# Designing a helical minibinder against a Streptomyces PE domain-containing protein

This site asks a binder to cover a strip of aromatic and aliphatic side chains set among charged ones, most of them acidic. Covering the nonpolar surface risks taking water from those charges without offering them partners. The target is a PE domain-containing protein from Streptomyces, possibly a single domain of it. All structures here are modeled, so every effect on binding is a prediction rather than a measurement.

Target sequence: MSDIEALLEELRSLPATRASSARDIEALLAGVKSAAGRWADVLYEIHESAQGLVGPRAEAALEVAFRRAEESYVELEIALSDCVRPPGR

Starting binder: SLEEHIKRLEKIIKIFKGFIEKAEKELEEAIKNGSSSEEIEEIEEELEDMKAVLEKTIALLEKAEIELANQ

Computed backbone of the complex, before any changes:
């Protein structure tokens, strides 16, 4: 459960207030990206543990879920990078 | 941390290279076995999507490595 505990800690540290500025969005994206990485770790662990214990359709679906979680981390980093991009330089 | 970020990007690159290789083999078999055009197109779309993620991840890794070198 260490991956689950790490995810919970990341989520608890997120801002509770509604985002209203670019700086608020940047802070939220940084936290959500970190949580998405932890979520991908959780799905990886489930995918590995389920091998040999569930049917092949379930194994394939878990692989897709894990792949999509890793994609989420990548896209969140792209969004974060675009938020902090300095103008006109 | 930046080192943890780099490590994750390297992991994602390895993972997606494996997914792409598997999908390329599936595409080759589908063509060889005369699978429907719909089935072949679905595999090709998956490959395109995975390759796009891989390219984005490599670009992010290069950026992160430059940032680390500048610390």
């Amino acid at each position: 459960m260490s991956d689950i505990e790490a995810l919970l800690e990341e989520l608890r540290s997120l801002p509770a207030t509604r985002a209203s500025s670019a700086r608020d969005i940047e802070a939220l994206l940084a936290g959500v990206k970190s949580a998405a990485g932890r979520w991908a770790d959780v799905l990886y662990e489930i995918h590995e543990s389920a091998q040999g214990l569930v049917g092949p359709r379930a194994e394939a679906a878990l692989e897709v879920a894990f792949r999509r979680a890793e994609e989420s981390y990548v896209e969140l980093e792209i969004a974060l990078s675009d938020c902090v991009r300095p103008p006109g330089r | 941390s930046l080192e943890e970020h780099i490590k994750r990007l390297e992991k994602i690159i390895k993972i997606f290279k494996g997914f792409i290789e598997k999908a390329e083999k599936e595409l080759e078999e589908a063509i060889k076995n005369g699978s429907s055009s719909e089935e072949i197109e679905e595999i090709e779309e998956e490959l395109e999507d995975m390759k796009a993620v891989l390219e984005k991840t490599i670009a992010l890794l290069e950026k992160a490595e430059i940032e680390l070198a500048n610390q």

The site is helical, with target F66, Y73, V74 and I78 supplying nonpolar surface. The binder meets it with two helices, using positions 5 to 22 on the first and 46 to 63 on the second. Each variant makes one edit to the current lead, initially the starting binder.

1. R8L replaces a first-helix arginine that forms salt bridges with target D41 and E70, lies against G37 and Y73, and hydrogen-bonds to the G37 backbone. The edit is predicted to be strongly deleterious. The variant cannot be placed reliably on the target, plausibly because leucine supplies neither the charge nor the side-chain hydrogen bond.

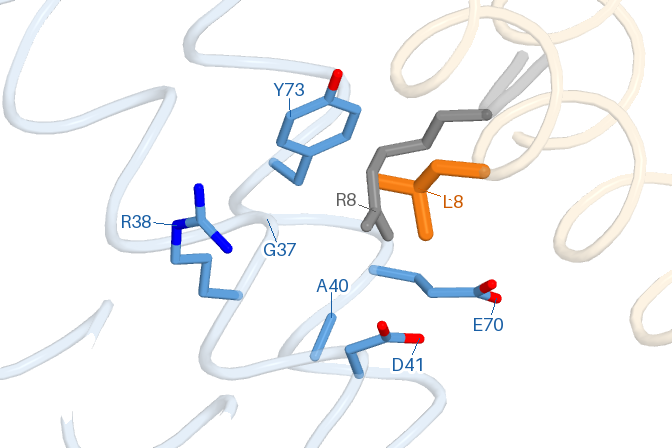
R8L near target G37, D41, E70 and Y73, with the old side chain in gray, the new one in orange and target residues in blue. Throughout, dashed lines are the polar contacts of just the one model drawn; some don't hold up in repeat predictions, and the text doesn't count them.

2. K22H changes a first-helix lysine paired with target E63. The prediction is neutral, and the lysine stays. Histidine makes no lasting contact with the target, which suggests that this peripheral salt bridge contributes little.

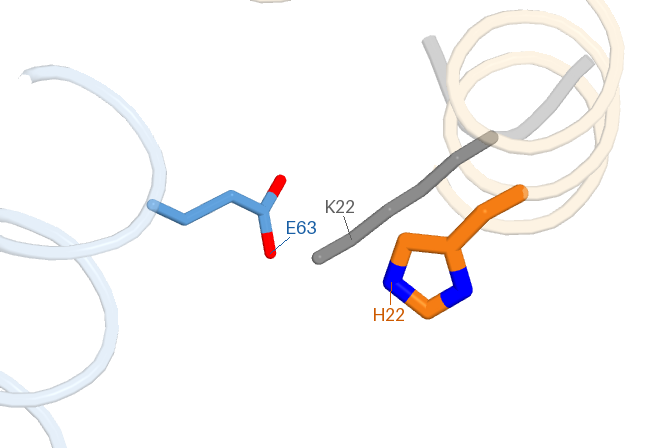
K22H beside target E63.

3. R8I puts a beta-branched side chain in place of the arginine that engages target G37, D41, E70 and Y73. This variant comes out far behind in the prediction. No dependable bound arrangement emerges, and as with leucine, a hydrocarbon seems a poor partner for the nearby acids and backbone carbonyl.

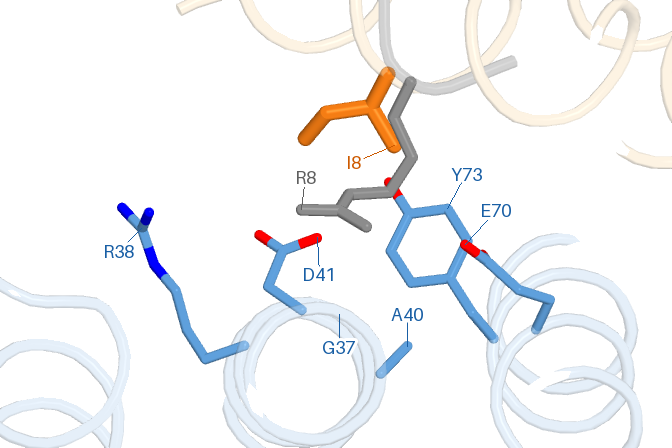
R8I among target G37, D41, E70 and Y73.

4. F19K exchanges a first-helix ring resting on target E63, F66 and R67 for a flexible cation. It is predicted to be deleterious. Lysine contacts E63 and forms a salt bridge with it, but leaves F66 and R67, while binder K22 loses its own bridge to E63. The edit probably sacrifices useful packing just to relocate an ion pair.

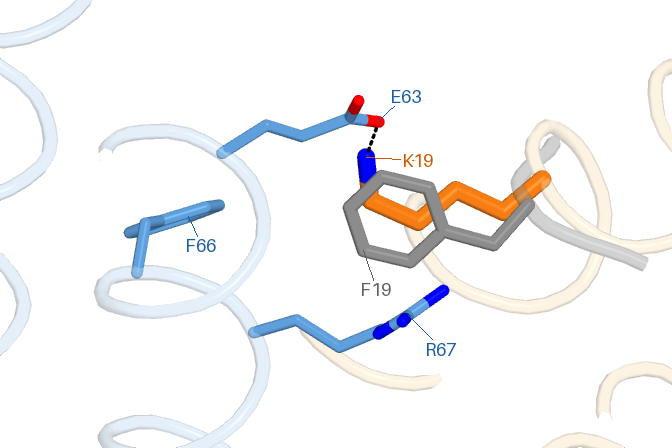
F19K with target E63, F66 and R67.

5. F16Q substitutes an amide for the first-helix ring lying against target R67. The variant comes out level in the prediction and is not kept. Glutamine only grazes target E70 and V74. Binder I15 and F19 gain contacts with target Y44 and H47, respectively, while binder H5 loses target Y73 and binder K11 loses its bridge to target D41. These shifts may offset one another.

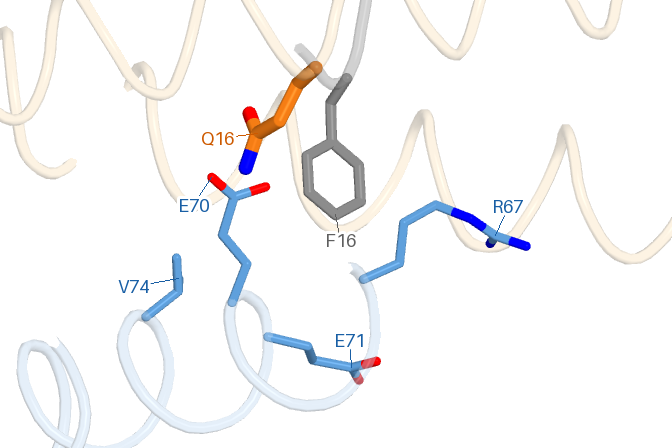
F16Q near target R67, E70, E71 and V74.

6. L60W enlarges a second-helix leucine seated against target V74, E77 and I78. The predicted effect is strongly deleterious. Modeling finds no trustworthy placement for the binder, perhaps because the indole is too bulky to let the helices meet.

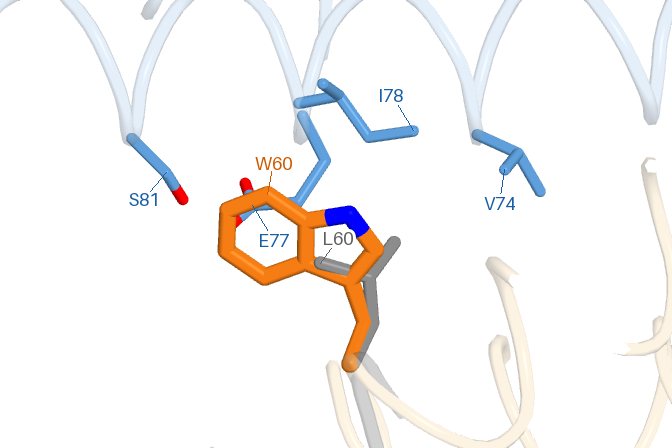
L60W, superimposed on the earlier design's pose, with target V74, E77, I78 and S81.

7. K11N shortens and neutralizes a first-helix lysine that pairs with target D41. The edit is predicted to be neutral and is not carried forward. Asparagine finds no steady partner, and binder T57 and L60 lose contact with target V74. The bridge may be dispensable because binder R8 also pairs with that aspartate.

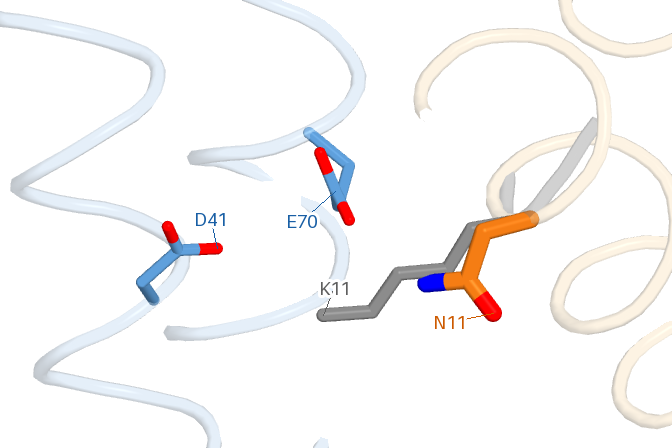
K11N near target D41 and E70.

8. I15L moves the branch point of a first-helix side chain touching target F66. It comes out ahead in the prediction and becomes the current lead. Leucine touches the same ring, so the contacts do not explain the gain, though its greater helix propensity may contribute.

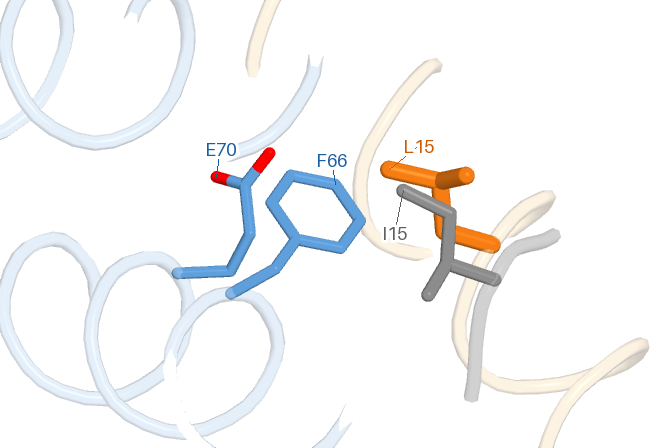
I15L beside target F66 and E70.

9. F16E introduces an acid where the binder's phenylalanine meets target R67. The variant falls behind in the prediction. The new carboxylate sits close to target E70, which loses its salt bridge with binder R8. Since the similarly shaped glutamine is tolerated, charge repulsion is the likely cause.

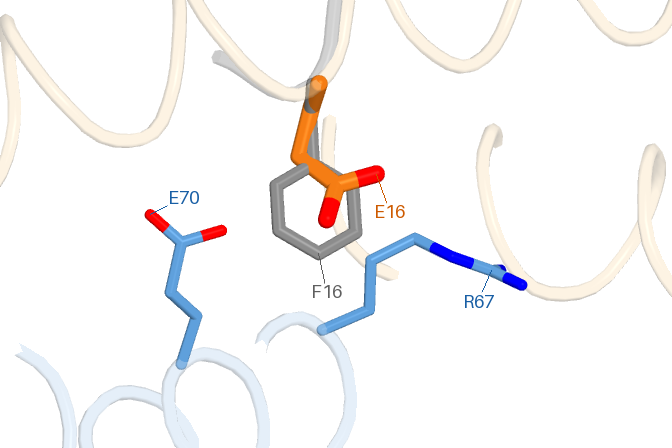
F16E with target R67 and E70.

10. V53L adds a carbon to a second-helix valine that rests on target E71. It is predicted to be strongly deleterious. Leucine reaches target V74 as well as E71, but binder F16 loses contact with target R67. The extra bulk may disturb how the helices sit together, although the contact changes are modest for so large an effect.

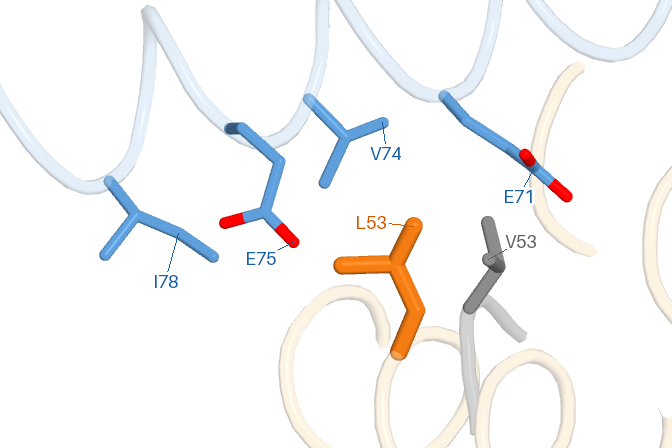
V53L among target E71, V74, E75 and I78.

11. F16Y adds a hydroxyl to the binder ring lying on target R67. The predicted effect is deleterious. Tyrosine keeps that contact and hydrogen-bonds to the R67 backbone, while binder T57 parts from target V74. Accommodating and desolvating the hydroxyl may cost more than the bond returns.

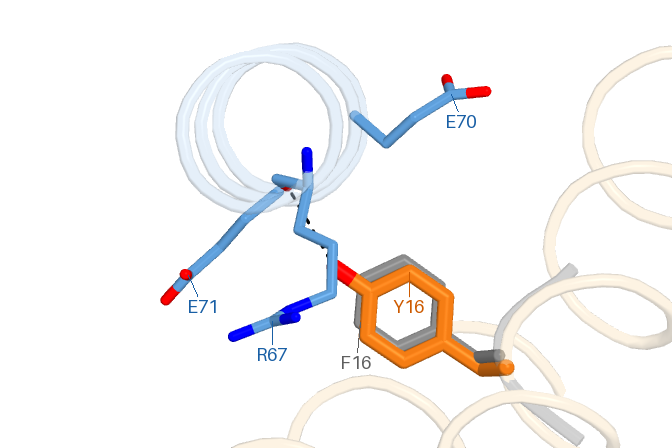
F16Y near target R67, E70 and E71.

12. F19W widens the binder ring that covers target E63, F66 and R67. The edit is predicted to be beneficial and joins I15L in the current lead. Tryptophan retains those contacts and adds a hydrogen bond to E63. Its indole NH probably satisfies the acid without the loss of packing seen with lysine.

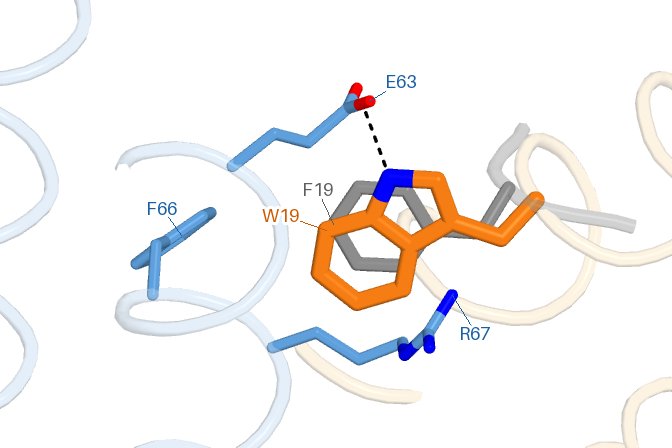
F19W against target E63, F66 and R67.

13. H5K replaces a first-helix histidine that, in the current lead, hydrogen-bonds to target K33 and Y73 and leans on Y73 and E77. The prediction is essentially unchanged, so histidine stays. Lysine engages only E77, now with a salt bridge, and binder L60 slips off target V74. The ion pair may roughly repay the lost contacts.

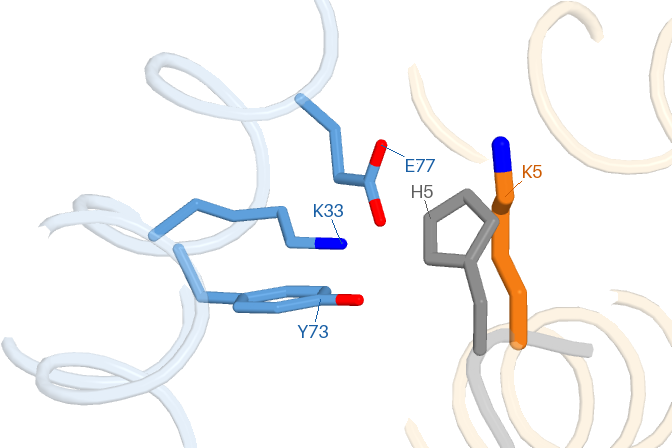
H5K with target K33, Y73 and E77.

14. K56Y alters a second-helix lysine that pairs with target E75 and lies along I78. This variant comes out behind in the prediction. Tyrosine preserves the I78 contact but not the bridge, and binder L60 loses target V74. Lysine likely suits this spot by combining a nonpolar stem with a charged tip.

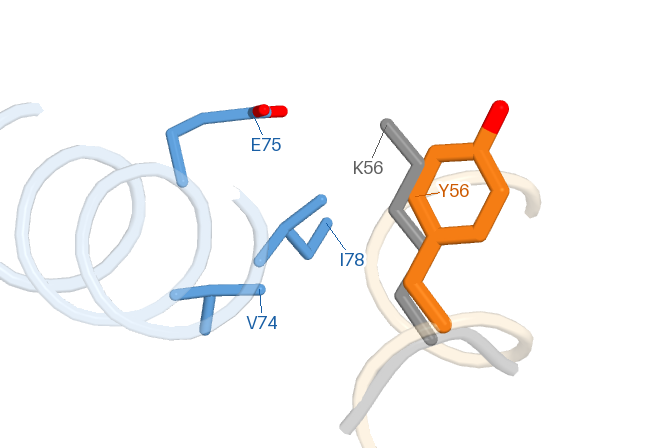
K56Y near target V74, E75 and I78.

15. L15N places a small amide where the binder's leucine now touches target F66 and E70. It is predicted to be beneficial, giving a current lead with N15 and W19. Asparagine gives up that packing and hydrogen-bonds to target E70, which loses its bridge with binder R8. A nearby donor for this acid may be worth more than leucine's nonpolar contact and helix preference.

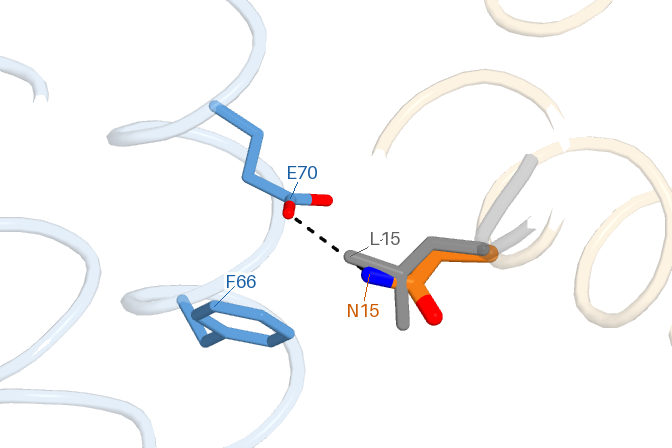
L15N beside target F66 and E70.

16. E46Y swaps a second-helix glutamate paired with target R67 for an aromatic residue. The predicted result is neutral, and glutamate is retained. Tyrosine lies against R67, so packing apparently substitutes for the salt bridge.

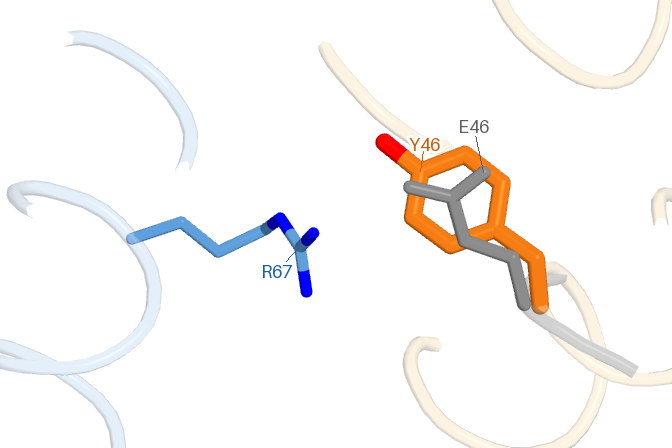
E46Y with target R67.

17. V53P puts proline in place of the binder valine touching target E71. The variant comes out far behind in the prediction. Proline still touches E71, so the contacts offer no explanation. Lacking a backbone NH, it probably destabilizes or bends the second helix.

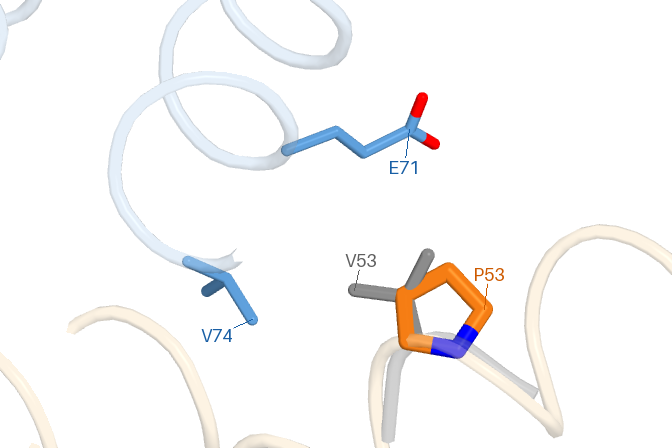
V53P near target E71 and V74.

18. I12M replaces a first-helix isoleucine nestled among target E70, Y73 and V74. The edit is predicted to be deleterious. Methionine keeps E70 and Y73 but misses V74, and binder K11 loses its bridge to target D41. A compact, branched side chain seems to fill this space better than a flexible one.

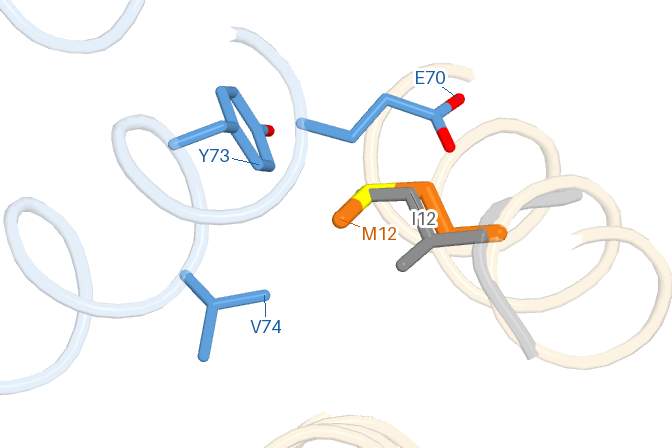
I12M among target E70, Y73 and V74.

19. R8H changes the binder arginine that still bridges to target D41, rests on G37 and Y73, and bonds to the G37 backbone, while sitting near the like-charged target R38. It comes out behind in the prediction. Histidine keeps the packing but loses the bridge and hydrogen bond. Elsewhere, binder E4 pairs with target R38, binder H5 bonds to target K33, and binder N15 settles against target E70. These gains apparently cannot replace arginine's polar contacts.

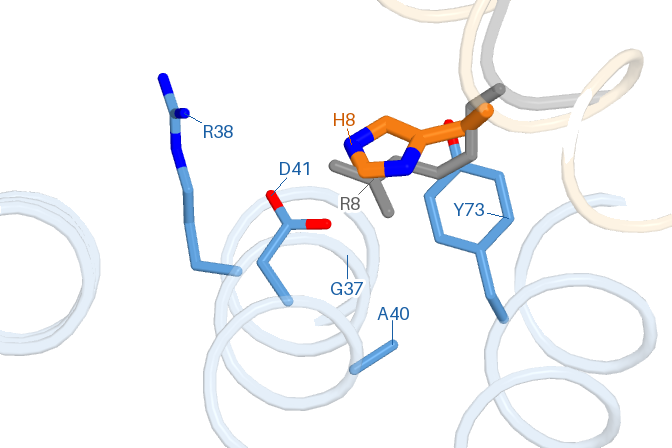
R8H with target G37, R38, D41 and Y73.

The best design is variant 15, which differs from the start by I15N, reached through leucine, and F19W. It comes out far ahead of the starting binder in the prediction, and its interface is modeled with confidence.

Final binder: SLEEHIKRLEKIIKNFKGWIEKAEKELEEAIKNGSSSEEIEEIEEELEDMKAVLEKTIALLEKAEIELANQ

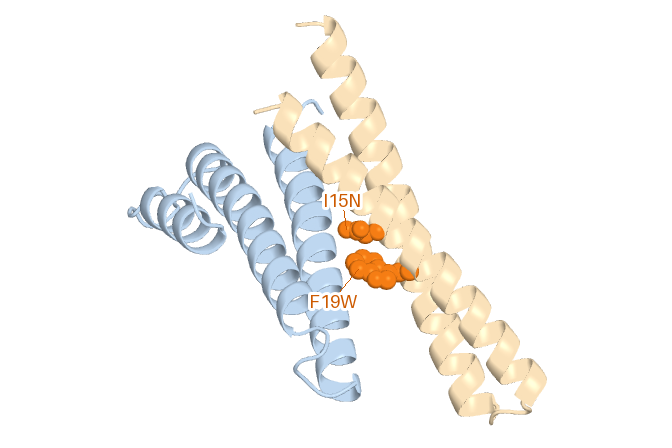
The final complex, with the target in pale blue, the binder in pale orange and side chains that differ from the start as orange spheres.

On the binder's first helix, the predictions favor hydrogen-bond donors matched to the target's acids: arginine at 8 for target D41 and the G37 backbone, asparagine at 15 for target E70, and tryptophan at 19 for target E63, with its ring covering F66 and R67. They favor closely fitted aliphatic residues around target V74, namely binder I12, V53 and L60, and a lysine at 56 spanning target E75 and I78.

Binder positions 5, 11, 22 and 46 look more permissive, though each is tested with only one substitute, and position 16 accepts phenylalanine or glutamine. The predictions argue against replacing binder R8, adding bulk at 53 or 60, or putting proline at 53. They also disfavor methionine at 12, glutamate or tyrosine at 16, lysine at 19 and tyrosine at 56.